Engineer: A tryptophan sits on a helix of our target, beside a largely hydrophobic strand. The protein is 5-methyltetrahydrofolate--homocysteine methyltransferase from Desulfosporosinus sp. I2, possibly just one domain of it, and we have a 93-residue minibinder.

Target: MIIVGELINSTRKAIAKAIEEKDKAYLQDLTRQQAEAGAHYIDVNGASGGDELENVKWLVELIQEVIDVPLCIDSPNPQALKVGLELCSKKPMINSISAEPERWELVLPLVEQYKSKVIILCMDDKGMPESIEDRFESLIS

Starting binder: RSARDELLDLLRADADDDDDDGPYSLRIRIIISVDENGDYTMEVTVTTPDGRIVARVVDPPASRDEVAAIFAPAAAGDFKELRARLAALVQNQ

How does the binder meet the site?

Analyst: All structures and binding outcomes here are computational estimates, and none has been measured. The binder's first strand pairs with the target's backbone at V118, I120 and C122. Its second helix faces that tryptophan, W104, and its third reaches the target loop around C122.

Engineer: Does the pair of binder substitutions R29M and A68Y leave binding unchanged?

Analyst: Yes, predicted binding is about the same. On the first strand, R29 hydrogen-bonds to the backbone of target I2 and lies against I119, whereas methionine only grazes L121. On the second helix, Y68 keeps alanine's contact with target W104 and adds P101. Losses and gains may cancel, but the substitutions cannot be judged separately. The starting design remains the current lead.

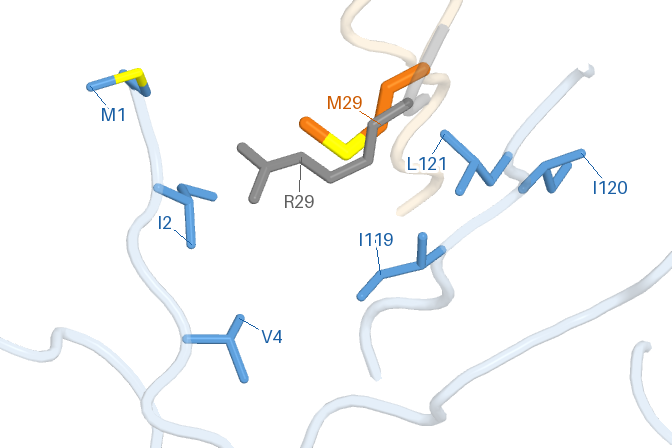
R29M near target I2, I119 and L121, with the old side chain gray, the new one orange and target residues blue. In every panel, a dashed line is a polar contact in that particular model; the description keeps to bonds found in a majority of the models.

Engineer: Weaker or stronger: the binder with S25G and R64K?

Analyst: Neither, by the prediction, so both are dropped. Binder loop residue S25 rests against target K126, while glycine just brushes D124 and D125. On the second helix, lysine keeps R64's salt bridge to target E112 and its contact with L108, which suggests that either positive side chain can serve.

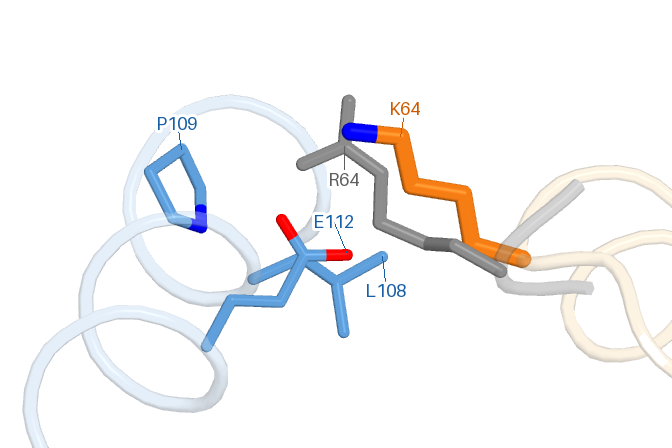
R64K beside target L108, P109 and E112.

Engineer: Would the I28V variant hurt the binder's grip on the target?

Analyst: Yes, it is predicted to weaken binding and is set aside. I28, on the first strand, makes a backbone hydrogen bond with target C122. Valine has the same backbone, so that bond does not explain the loss, and the variant has no reliable placement to inspect.

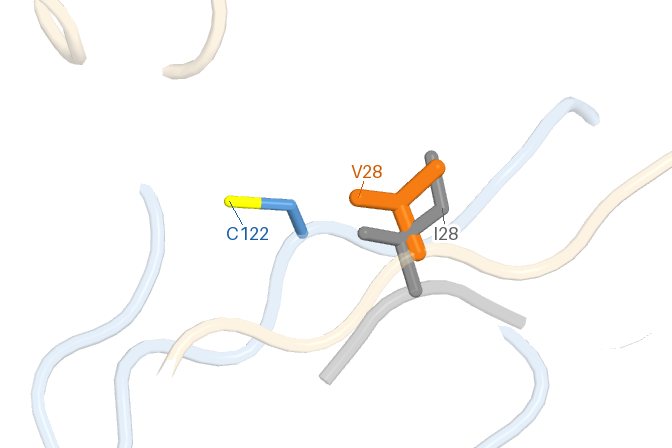
I28V beside target C122.

Engineer: Would the A68D variant bind more weakly than the current lead, or more strongly?

Analyst: More weakly, the prediction says, so alanine stays. A68 lies against target W104, and with aspartate the complex cannot be modelled with confidence. Tyrosine was tolerated here alongside R29M, so size seems an unlikely cause. More plausibly, a carboxylate pays for shedding water against the tryptophan ring.

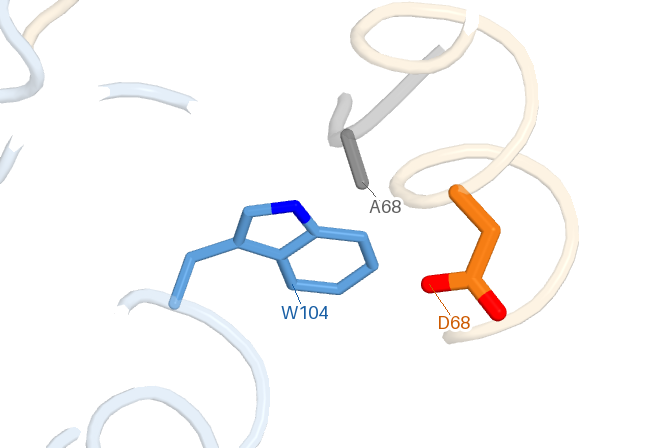
A68D beside target W104.

Engineer: Consider S25N. Does it raise, lower or preserve binding?

Analyst: It preserves predicted binding, and the current lead stands. Asparagine gives up serine's contact with target K126 and only skims D124. Binder A68 also loses touch with W104, and F79 with M123. Taken with the glycine variant, this suggests that loop position 25 is forgiving.

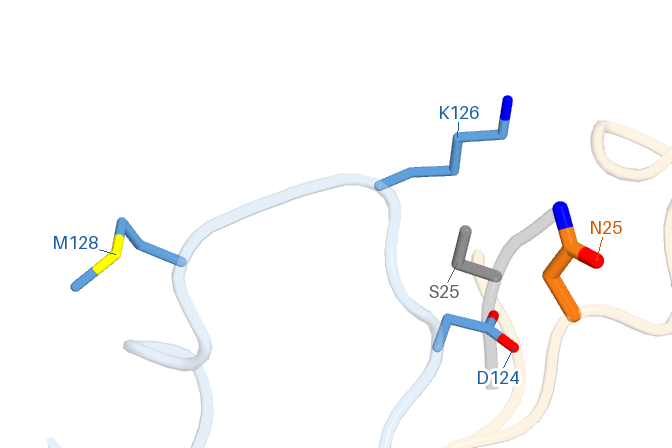
S25N near target D124, K126 and M128.

Engineer: Does L82D leave binding unchanged?

Analyst: No, predicted binding falls sharply, and leucine is kept. L82, on the binder's third helix, sits against target C122. The aspartate variant finds no dependable binding arrangement. A short, charged side chain probably makes a poor cover for this largely nonpolar spot.

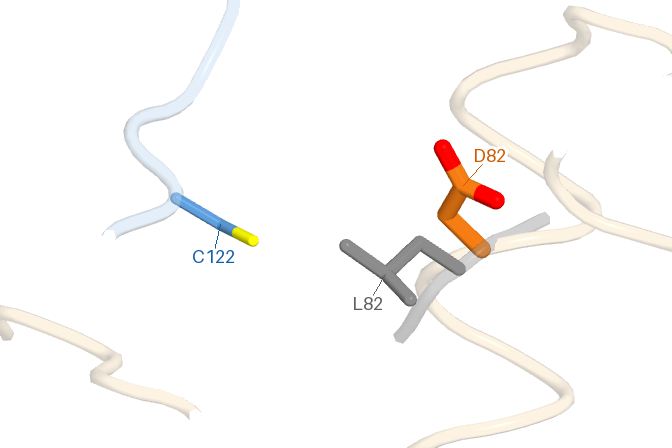
L82D near target C122, with the variant laid onto the earlier design's pose.

Engineer: Weaker or stronger: the binder with R27M and F71M?

Analyst: Stronger, as computed, and this variant becomes the current lead. On the first strand, R27 touches target L121, while M27 reaches M123 and E133. On the second helix, F71 contacts W104 and I120, while M71 contacts W104 and A99. The binder shifts, bringing its I28 and I30 against target C122 and loosening its hold near I2. Flexible, nonpolar methionines may fit this surface better, though neither substitution can take the credit alone.

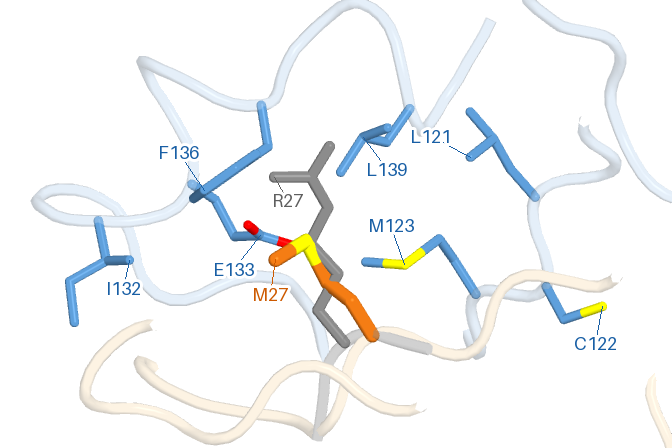
R27M near target L121, M123 and E133.

Engineer: Would the R64Y variant hurt the binder's grip?

Analyst: Yes, weaker binding is expected, so arginine stays. In the current lead, R64 runs along target L108 and P109 and forms a salt bridge with E112. Tyrosine retains only L108, and binder V67 loses its own contact with that leucine. Since lysine was tolerated in an earlier pair, the missing positive charge is a likely cause.

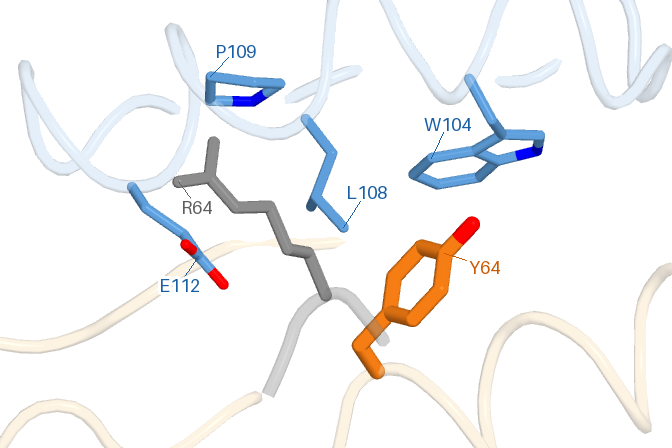
R64Y near target L108, P109 and E112.

Engineer: Would the L82F variant bind more weakly than the current lead, or more strongly?

Analyst: More strongly, according to the prediction, and it takes over as the current lead. Leucine and phenylalanine both touch target C122, but the ring offers a broader face to the sulfur. The surroundings also adjust: binder I28 and I30 lose their packing against C122, I30 meets I120, and A75 settles against A99 and W104. The gain may come from the ring, this repacking or both.

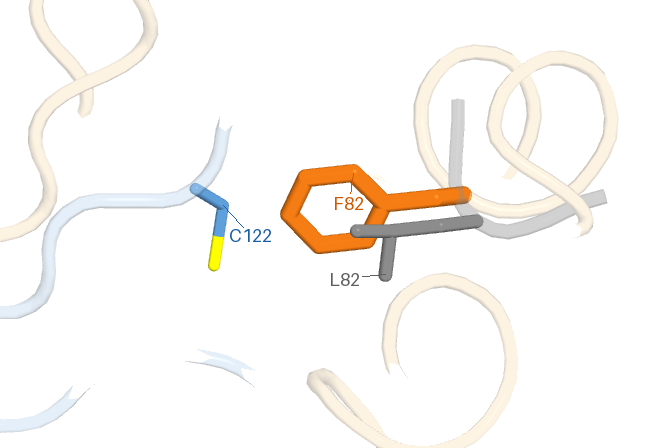
L82F beside target C122.

Engineer: Consider F82Y. Does it raise, lower or preserve binding?

Analyst: It raises predicted binding, making this variant the current lead. Tyrosine keeps the ring against target C122, with no new hydrogen bond to the target evident. Binder I28 even loses its backbone bond to C122, and R29 its contact with L121, so the contacts do not explain the gain. Position 82 evidently accepts a polar hydroxyl on a large ring, despite faring badly with aspartate.

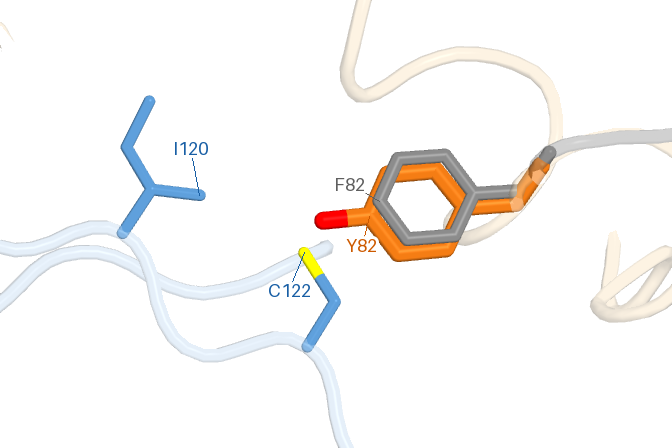
F82Y near target I120 and C122.

Engineer: Does I30V leave binding unchanged?

Analyst: No, computed binding drops steeply, so isoleucine remains. Both residues, midway along the first strand, bond to the backbone of target I120 and lie against that residue. Binder S25 loses K126, but other contacts appear, leaving no clear explanation. Valine is one carbon smaller and may leave a gap in a snug hydrophobic seam.

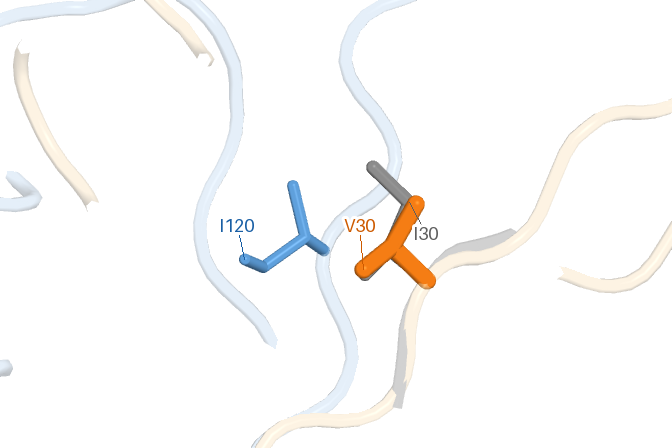
I30V beside target I120.

Engineer: Weaker or stronger: the binder with V34Y?

Analyst: Neither, in the model, and valine is retained. At the end of the first strand, V34 touches target K115 and uses its backbone to hydrogen-bond with K91 and S116. Tyrosine keeps all of that and also reaches E112. The backbone may do most of the work here, leaving little for a larger side chain to add.

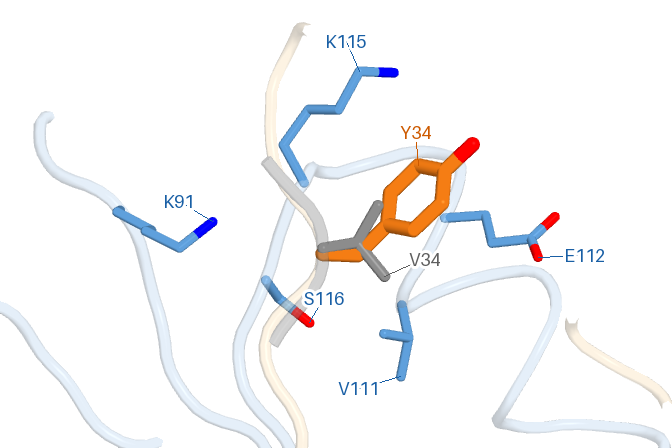
V34Y near target K91, E112, K115 and S116.

Engineer: Would the A55G variant hurt the binder's grip?

Analyst: No, predicted binding holds steady, and the current lead is unchanged. A55, on the third strand, only brushes target I140, and glycine makes no lasting contact. A methyl group at the fringe seems to contribute little.

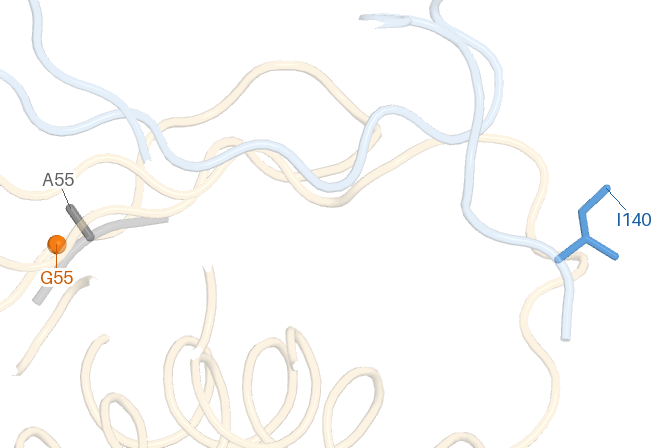
A55G near target I140.

Engineer: Would the variant with G22A and R56E bind more weakly than the current lead, or more strongly?

Analyst: Probably neither, as the predictions are roughly equal, and the pair is not kept. Binder position 22 is in a loop and 56 is on the third strand. Neither contacts the target consistently before or after, which may be why even a charge reversal is tolerated.

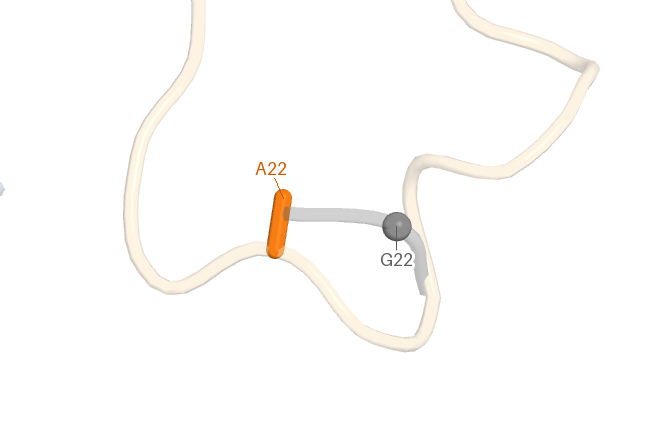
G22A, with no target residue close enough to be drawn.

Engineer: Consider S33D with A75G. Does the pair raise, lower or preserve binding?

Analyst: It lowers predicted binding greatly and is discarded. On the first strand, S33 lies against target K117, and aspartate adds salt bridges to K91 and K117. On the second helix, A75 nestles among A99, P101 and W104, and glycine loses them all. The binder shifts, and its V34 lets go of K115 and S116. Glycine may leave a hole or loosen the helix, but either substitution could be responsible. New salt bridges do not guarantee a better design.

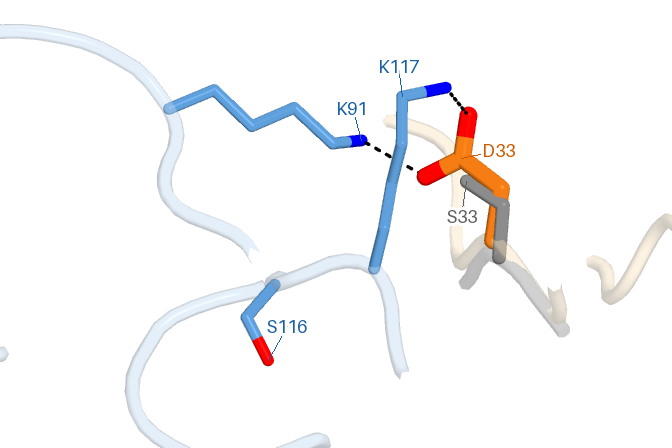
S33D near target K91, S116 and K117.

Engineer: Does A75I leave binding unchanged?

Analyst: No, predicted binding is much weaker, so alanine stays. Its methyl fits against target A99, P101 and W104, while the isoleucine variant yields no trustworthy complex. The branched side chain is probably too bulky. Together with the glycine pair, this hints at a niche about the size of a methyl group.

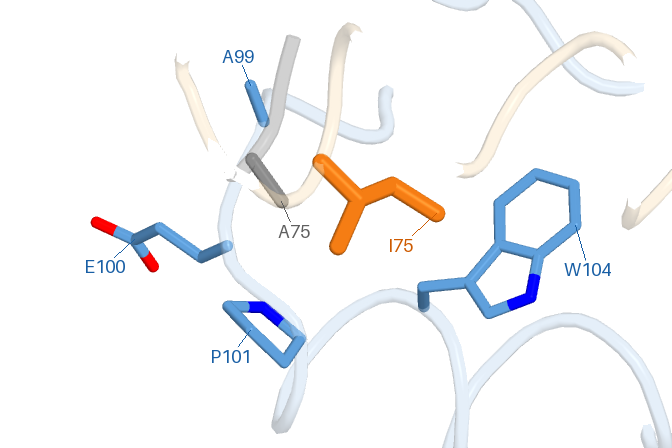
A75I near target A99, P101 and W104.

Engineer: Which design comes out best overall?

Analyst: The one carrying R27M, F71M and L82Y, the last reached by way of phenylalanine. It is predicted to bind far better than the start, with a confidently modelled interface.

Final binder: RSARDELLDLLRADADDDDDDGPYSLMIRIIISVDENGDYTMEVTVTTPDGRIVARVVDPPASRDEVAAIMAPAAAGDFKEYRARLAALVQNQ

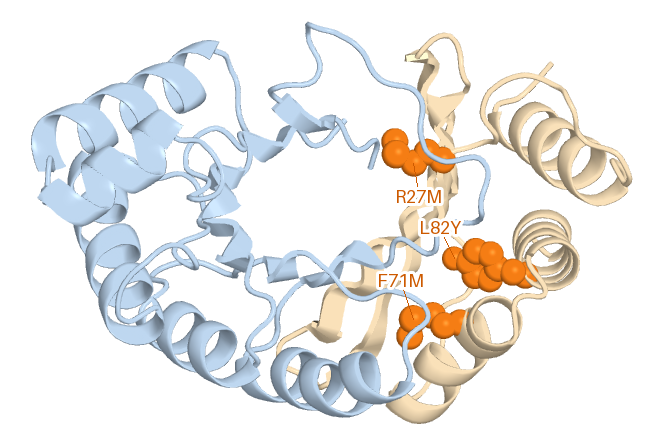
The whole final complex, with the target pale blue, the binder pale orange and side chains that differ from the start as orange spheres.

Engineer: So what does this target want from a binder?

Analyst: The predictions favor a paired strand flanked by close hydrophobic packing. Binder I30, I32 and V34 make backbone bonds to target I120, V118 and S116, and isoleucine is preferred to valine at 28 and 30. Methionines at 27 and 71 are favored as a pair: in the final model, M27 meets target L121 and M128, and M71 meets I97, W104, I120 and C122.

They also favor an aromatic ring at binder position 82 against target C122, with tyrosine the best tried, a small alanine at 75 beside W104, and a positive side chain at 64 facing E112. Positions 22, 25, 55 and 56, and the side chain at 34, appear more forgiving. The predictions argue against aspartate at 68 or 82, bulk at 75, tyrosine at 64, and combining S33D with A75G.